Student: Which surface of the target does this binder cover?

Tutor: A patch of strands and an adjoining loop on 5-hydroxyisourate hydrolase from Alphaproteobacteria. The binder is a nanobody. Its complexes with the target are modelled, so structures and binding outcomes alike are predictions, not measurements.

Student: Here is the target: MGKLTTHVLDVAKGLPAAGLRLELFSLSEDNKTFITNQTTNKDGRCEQPLAQGDQFPKGIYQIEFNVGDYFKSGSAKLPGFLGIVPVQFFVENVEENYHVPLIVSPYSYSTYRGS

And the starting nanobody: EVQLVESGGGLVQPGGSLRLSCAASGRTFRTNVMAWFRQAPGQEREFVAGIWLYNDKPLYADSVRGRFTNSRDNSKNTLYLQMNSLRAEDTAVYYCAAGRGNVLSDTPKPSDIDYWGQGTLVTVSS

Structure prediction before any mutation:
Amino acid sequence: MGKLTTHVLDVAKGLPAAGLRLELFSLSEDNKTFITNQTTNKDGRCEQPLAQGDQFPKGIYQIEFNVGDYFKSGSAKLPGFLGIVPVQFFVENVEENYHVPLIVSPYSYSTYRGS
Amino acid sequence: EVQLVESGGGLVQPGGSLRLSCAASGRTFRTNVMAWFRQAPGQEREFVAGIWLYNDKPLYADSVRGRFTNSRDNSKNTLYLQMNSLRAEDTAVYYCAAGRGNVLSDTPKPSDIDYWGQGTLVTVSS
């Protein structure tokens, strides 16, 4: 049974994004259903997988990274261009691990499926 | 604000059955689990059964597994607890609960609960 993980890199600092809040949702045609929230640790990772095993079935998911609050609460005094960064993805094979990292600066972000 | 209203409690003989209902209203925006807890006199509230809201996967305490069944109605606003093969030790006030459980755990704790109902009494006595 697979698990869902993430890693957030703050490229403005060249460091992992510590203390960045995120939420995980399950999406269906008409519904967005809250699953869990976590905050990244000092390594820019969550202490636990966002979802795992029987609680991570096939489907459409969205991680919402609160980038706006992160940049306001850090030591950087930058304007809040980005707010919530949504990353939607499809989980087809529940036996696979899904790693969905975020690379972020105050004005841009990138994501990809890692391994 | 979430409001939870339980019904269906009562007096029943050992070996009997009861069905509890929990009607939920209000916003449940950041809630991922609904559950039943129970409290006997002089005891702490204990987890009985629950259901994850995003995939309807049920959870059961070992003491009720195989005897109690969780379900939700088609509108997803009502949680049911079918209690079969009731025993004297099942006597308690049953509370409907909603909260933010750890999806990696199979037992919600009272500290995970944001909203509690008023409770419905179940008495199992001959």

Tutor: We number each chain sequentially, without an antibody scheme. The patch includes target strand residues Glu23, Phe34 and Ile35 and the loop from Gln48 to Gln55. Each step changes the template, the best binder so far.

Student: In CDR1, binder Arg30 lies against target Glu23 and Phe34, with a salt bridge to Glu23. How would you rate R30Y for affinity?

Tutor: Negative, by the prediction. The variant has no reliable placement on the target. Tyrosine is neutral, so losing the charge pairing is a plausible cause.

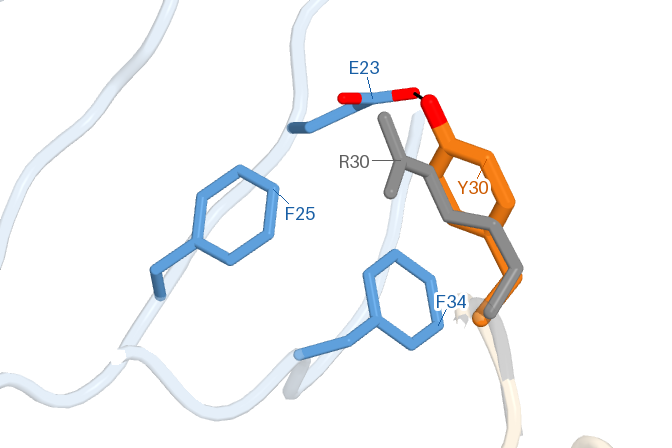
R30Y beside target Glu23, Phe25 and Phe34, with the old side chain gray, the new one orange and target residues blue. Only one of the repeated predictions is pictured each time, with dashes for its possible hydrogen bonds; the text counts only contacts that most of the models share.

Student: In CDR2, binder Trp52 rests on target Gln55. Would dropping W52R from the panel mean missing a better binder?

Tutor: No, drop it; predicted binding declines sharply, and no dependable complex emerges. A flexible, charged arginine probably cannot replace the broad ring that supports Gln55.

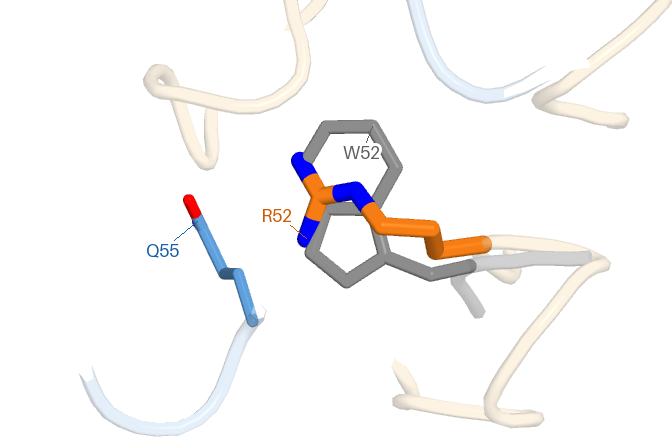
W52R beside target Gln55.

Student: Binder Asn32 touches target Phe34 and Ile35 and hydrogen bonds to the Ile35 backbone. Binder Tyr54 touches target Ser26, Thr33, Ile35 and Gln55, bonding to the Gln55 backbone. What happens with N32I and Y54F together?

Tutor: Predicted binding decreases greatly, and the pose is uncertain. Both changes remove hydrogen bonding groups, but this pair cannot tell us which matters.

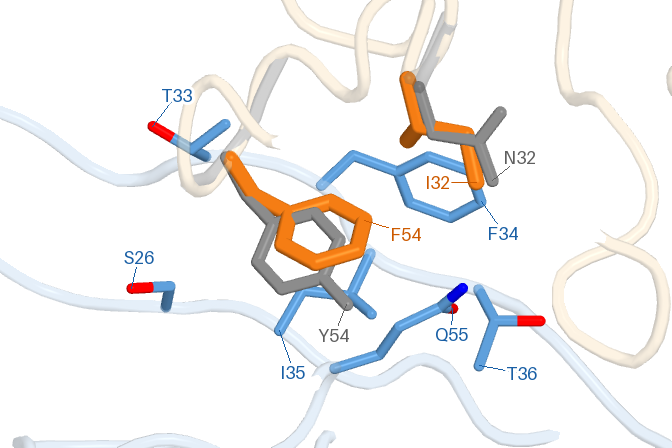
N32I and Y54F laid onto the template's pose, with target Ser26, Thr33, Phe34, Ile35, Thr36 and Gln55.

Student: In CDR3, binder Val103 sits against target Ile35, with a backbone hydrogen bond to Gln55. Does V103F improve affinity?

Tutor: No, computed affinity drops steeply, with no trustworthy pose. I suspect the rigid ring is too bulky for the space beside Ile35.

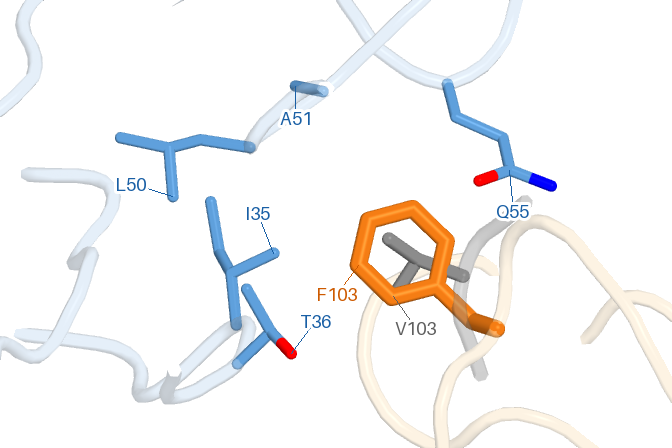
V103F among target Ile35, Thr36, Leu50, Ala51 and Gln55.

Student: Binder Leu104 nestles against target Gln48, Ala51 and Gln52. Would L104I be worth keeping?

Tutor: No, modelled binding declines markedly, and the binder finds no convincing position. Isoleucine is the same size but branches nearer the backbone, which may suit this spot less well.

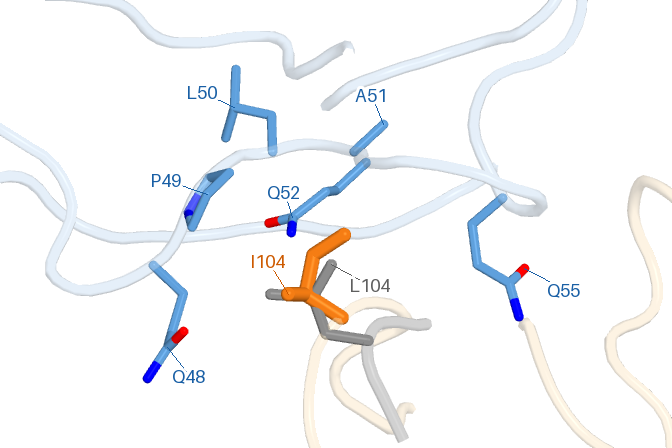
L104I beside target Gln48, Pro49, Leu50, Ala51, Gln52 and Gln55.

Student: Binder Arg100 leans on target Phe34, and binder Val103 on target Ile35. How would you rate R100K with V103A?

Tutor: Strongly negative, the prediction says, and the docking is unresolved. Alanine offers Ile35 less hydrophobic surface, and lysine lacks arginine's flat tip. Either could contribute.

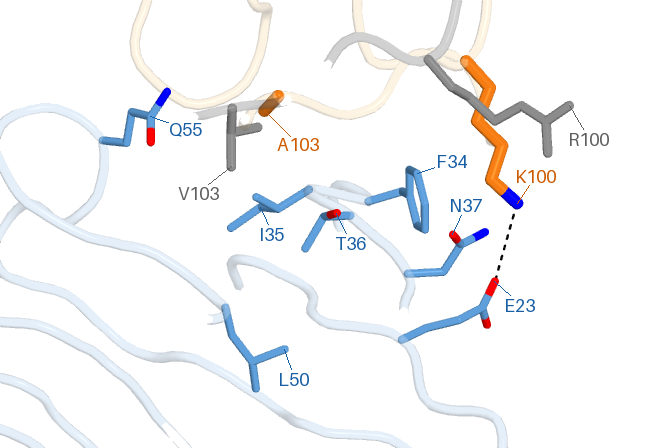
R100K and V103A with target Glu23, Phe34, Ile35, Thr36, Asn37, Leu50 and Gln55.

Student: Back to binder Arg30, against target Glu23 and Phe34. Would skipping R30F mean missing a better binder?

Tutor: No, expected binding falls a long way, without a credible pose. As with tyrosine, a ring near Phe34 apparently cannot make up for the charge facing Glu23.

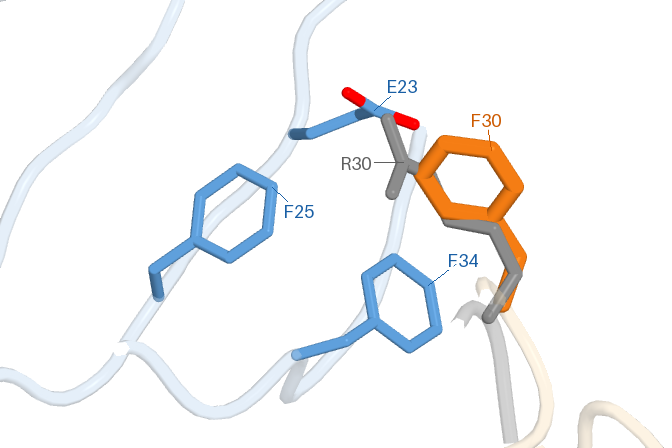
R30F beside target Glu23, Phe25 and Phe34.

Student: Suppose I introduce V103I, where the binder's valine meets target Ile35 and bonds through its backbone to Gln55. What happens to binding?

Tutor: Predicted binding increases, and this becomes the template. Ile103 keeps those contacts and also packs against target Ala51 and Gln55. Binder Asn55 gains a hydrogen bond to target Gln55, while binder Trp52 loses touch with that residue and binder Tyr54 with target Ser26. One extra carbon seems to fill the space between strand and loop without a ring's bulk.

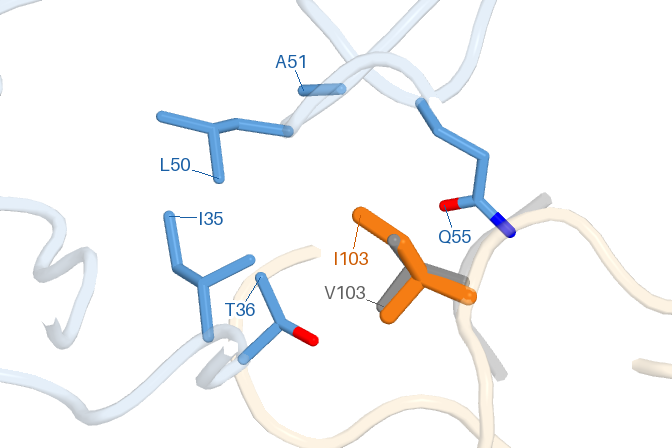
V103I among target Ile35, Thr36, Leu50, Ala51 and Gln55.

Student: Binder Tyr54 now touches target Thr33 and Ile35 and hydrogen bonds to Gln55, including its backbone. Does Y54F alone improve affinity?

Tutor: Yes, modelled affinity improves, so Phe54 joins Ile103 in the template. Its ring lies against target Ile35 and Gln55, giving up Thr33 and the hydrogen bonds. Binder Ile103 trades its packing on Gln55 for target Thr36. Perhaps the ring settles better without a hydroxyl to accommodate. That casts suspicion on N32I in the earlier pair, though the template differed.

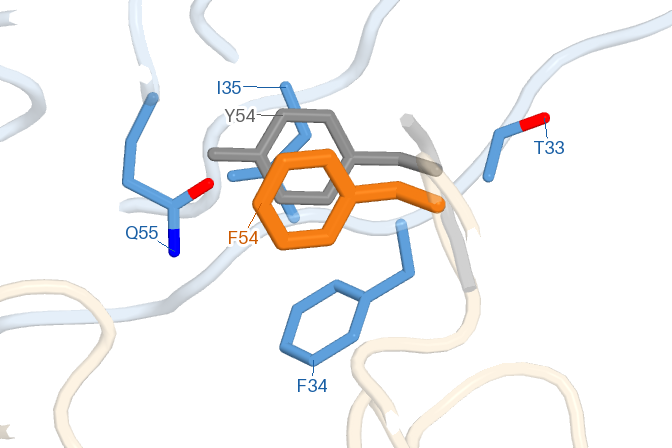
Y54F beside target Thr33, Phe34, Ile35 and Gln55.

Student: In this template, binder Leu104 touches target Gln48, Pro49, Ala51 and Gln52. Would L104I be worth adopting here?

Tutor: No, predicted binding declines. Ile104 reaches the same residues, but binder Asn55 loses its hydrogen bond to target Gln55. Both templates favor leucine, suggesting that shape matters even when the neighbors stay the same.

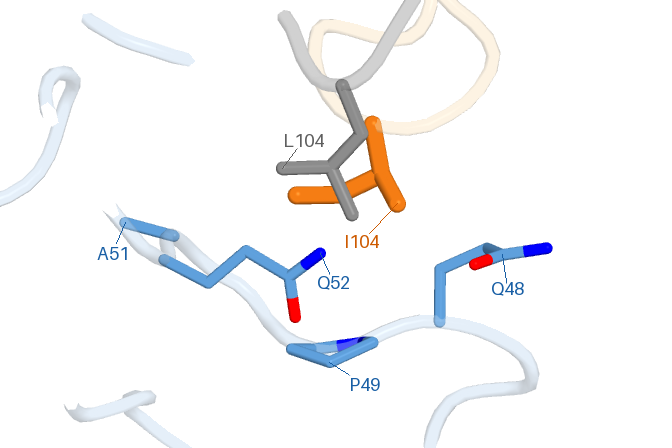
L104I beside target Gln48, Pro49, Ala51 and Gln52.

Student: Binder Gly101 only grazes target Thr36. How would you rate G101A?

Tutor: Very negative, as computed. Ala101 makes no lasting contact with the target, and binder Leu104 comes away from target Ala51. Glycine may allow a backbone shape that positions the rest of CDR3.

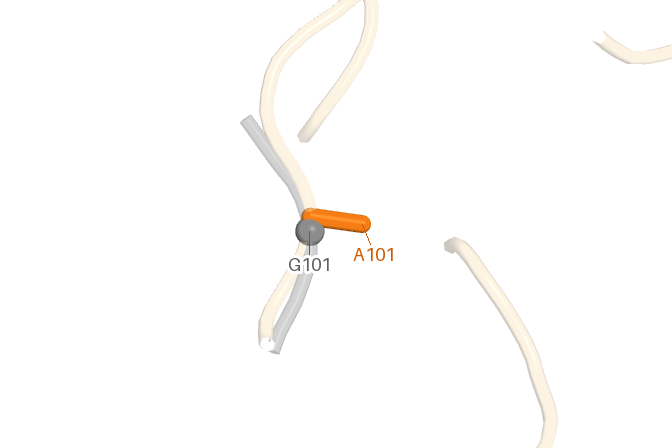
G101A, with no target residue close enough to draw.

Student: And G101D, at that same glycine skimming target Thr36? Would leaving it out cost me a better binder?

Tutor: No, predicted binding is far weaker, and no firm pose appears. Both a small nonpolar group and an acidic one fare badly, which points to a need for glycine's flexibility or tiny size.

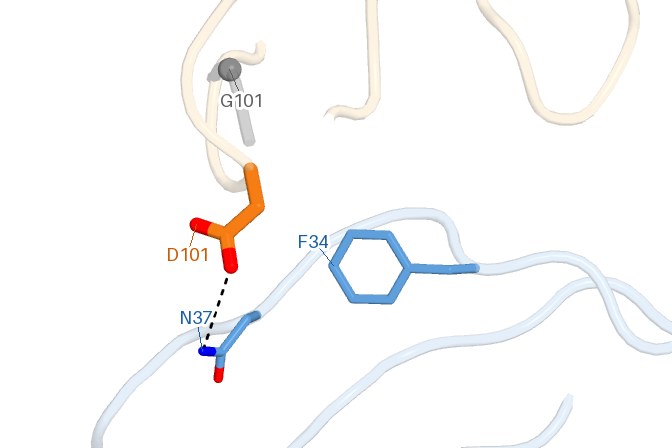
G101D near target Phe34 and Asn37.

Student: Binder Asn32 touches target Phe34 and Ile35 and bonds to the Ile35 backbone. What does N32G do to binding?

Tutor: Expected binding decreases heavily, leaving the complex ill defined. Neither glycine nor the earlier isoleucine has asparagine's amide, so its hydrogen bond to the target strand probably anchors CDR1.

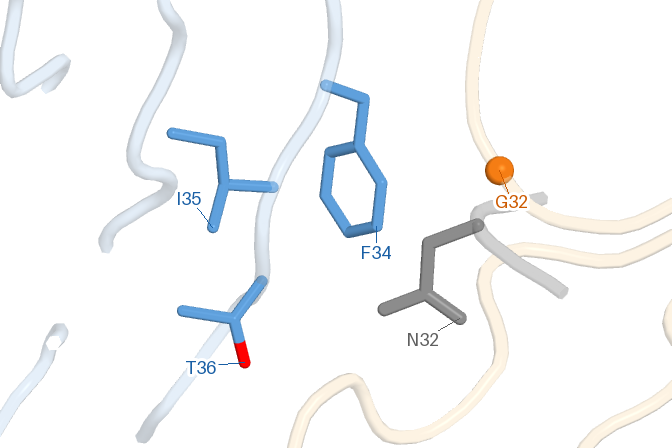
N32G beside target Phe34, Ile35 and Thr36.

Student: Binder Arg100 rests on target Phe34, while binder Pro108, also in CDR3, has no persistent target contact. Do R100K and P108V together improve affinity?

Tutor: Yes, predicted affinity improves, and both enter the template. Lys100 still lies on Phe34, and Val108 makes no regular contact either. The contacts don't explain the gain, and neither change can be credited alone. Lysine's being tolerated here does hint that V103A hurt the earlier pair.

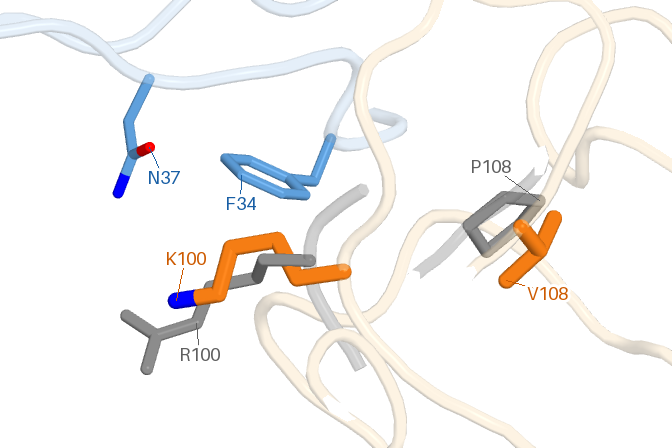
R100K and P108V, with target Phe34 and Asn37.

Student: Binder Arg30 now contacts target Glu23, Phe25 and Phe34, still with its salt bridge. Would R30W be worth keeping?

Tutor: No, computed binding declines. Trp30 touches Glu23 and Phe34 but loses Phe25 and the salt bridge. Binder Lys100 gains packing and a hydrogen bond with target Asn37, apparently too little to compensate. Every aromatic tried here trails arginine, consistent with a need for positive charge.

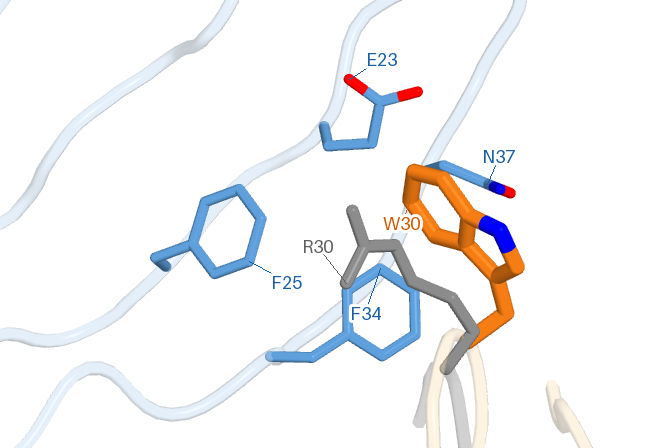
R30W with target Glu23, Phe25, Phe34 and Asn37.

Student: Binder Ile103 sits against target Ile35, Thr36 and Ala51, with its backbone bond to Gln55. How would you rate going back, with I103V?

Tutor: Heavily negative, in the model. Val103 keeps Ile35 and Thr36 but loses Ala51 and the hydrogen bond. This supports the idea that isoleucine's extra reach ties the target's strand to its loop.

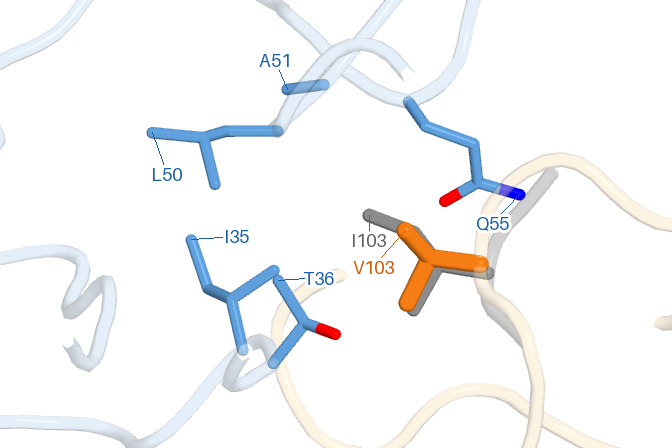
I103V among target Ile35, Thr36, Leu50, Ala51 and Gln55.

Student: Which design comes out best overall?

Tutor: The template carrying Y54F, R100K, V103I and P108V. It is predicted to bind far better than the start, with a confidently modelled interface.

Its sequence is: EVQLVESGGGLVQPGGSLRLSCAASGRTFRTNVMAWFRQAPGQEREFVAGIWLFNDKPLYADSVRGRFTNSRDNSKNTLYLQMNSLRAEDTAVYYCAAGKGNILSDTVKPSDIDYWGQGTLVTVSS

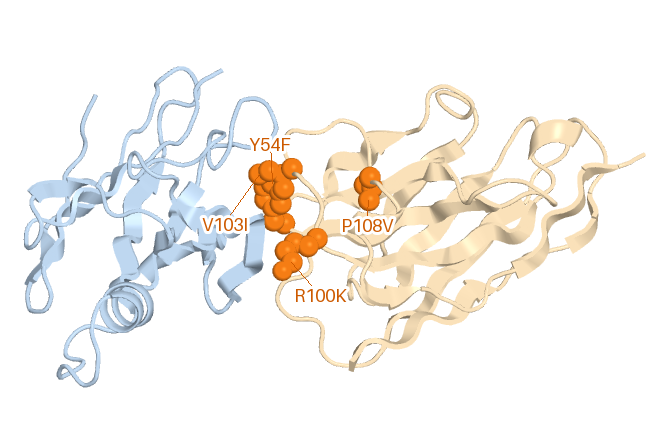
The whole final complex, target pale blue and binder pale orange, with side chains that differ from the start as orange spheres.

Student: So what does this target want from a binder?

Tutor: Along the strands, the predictions favor binder Arg30 pairing with target Glu23, and binder Asn32 hydrogen bonding to the backbone of target Ile35. Both also touch target Phe34, as does binder Lys100, whose benefit is seen only together with Val108.

Between strand and loop, they favor closely fitted hydrophobic side chains: binder Phe54 on target Ile35 and Gln55, binder Ile103 spanning target Ile35, Thr36 and Ala51, and binder Leu104 along the loop. Binder Trp52 rests on target Gln55 again in the final model. Around these, binder Asn55 hydrogen bonds to target Gln55, binder Asn102 does so to target Gln48, and binder Lys57 forms a salt bridge with target Asp54, though those binder positions are untested.

On the binder, the predictions argue against aromatics at 30, losing the amide at 32, arginine at 52, adding a side chain at Gly101, anything shorter or much bulkier than isoleucine at 103, and isoleucine at 104.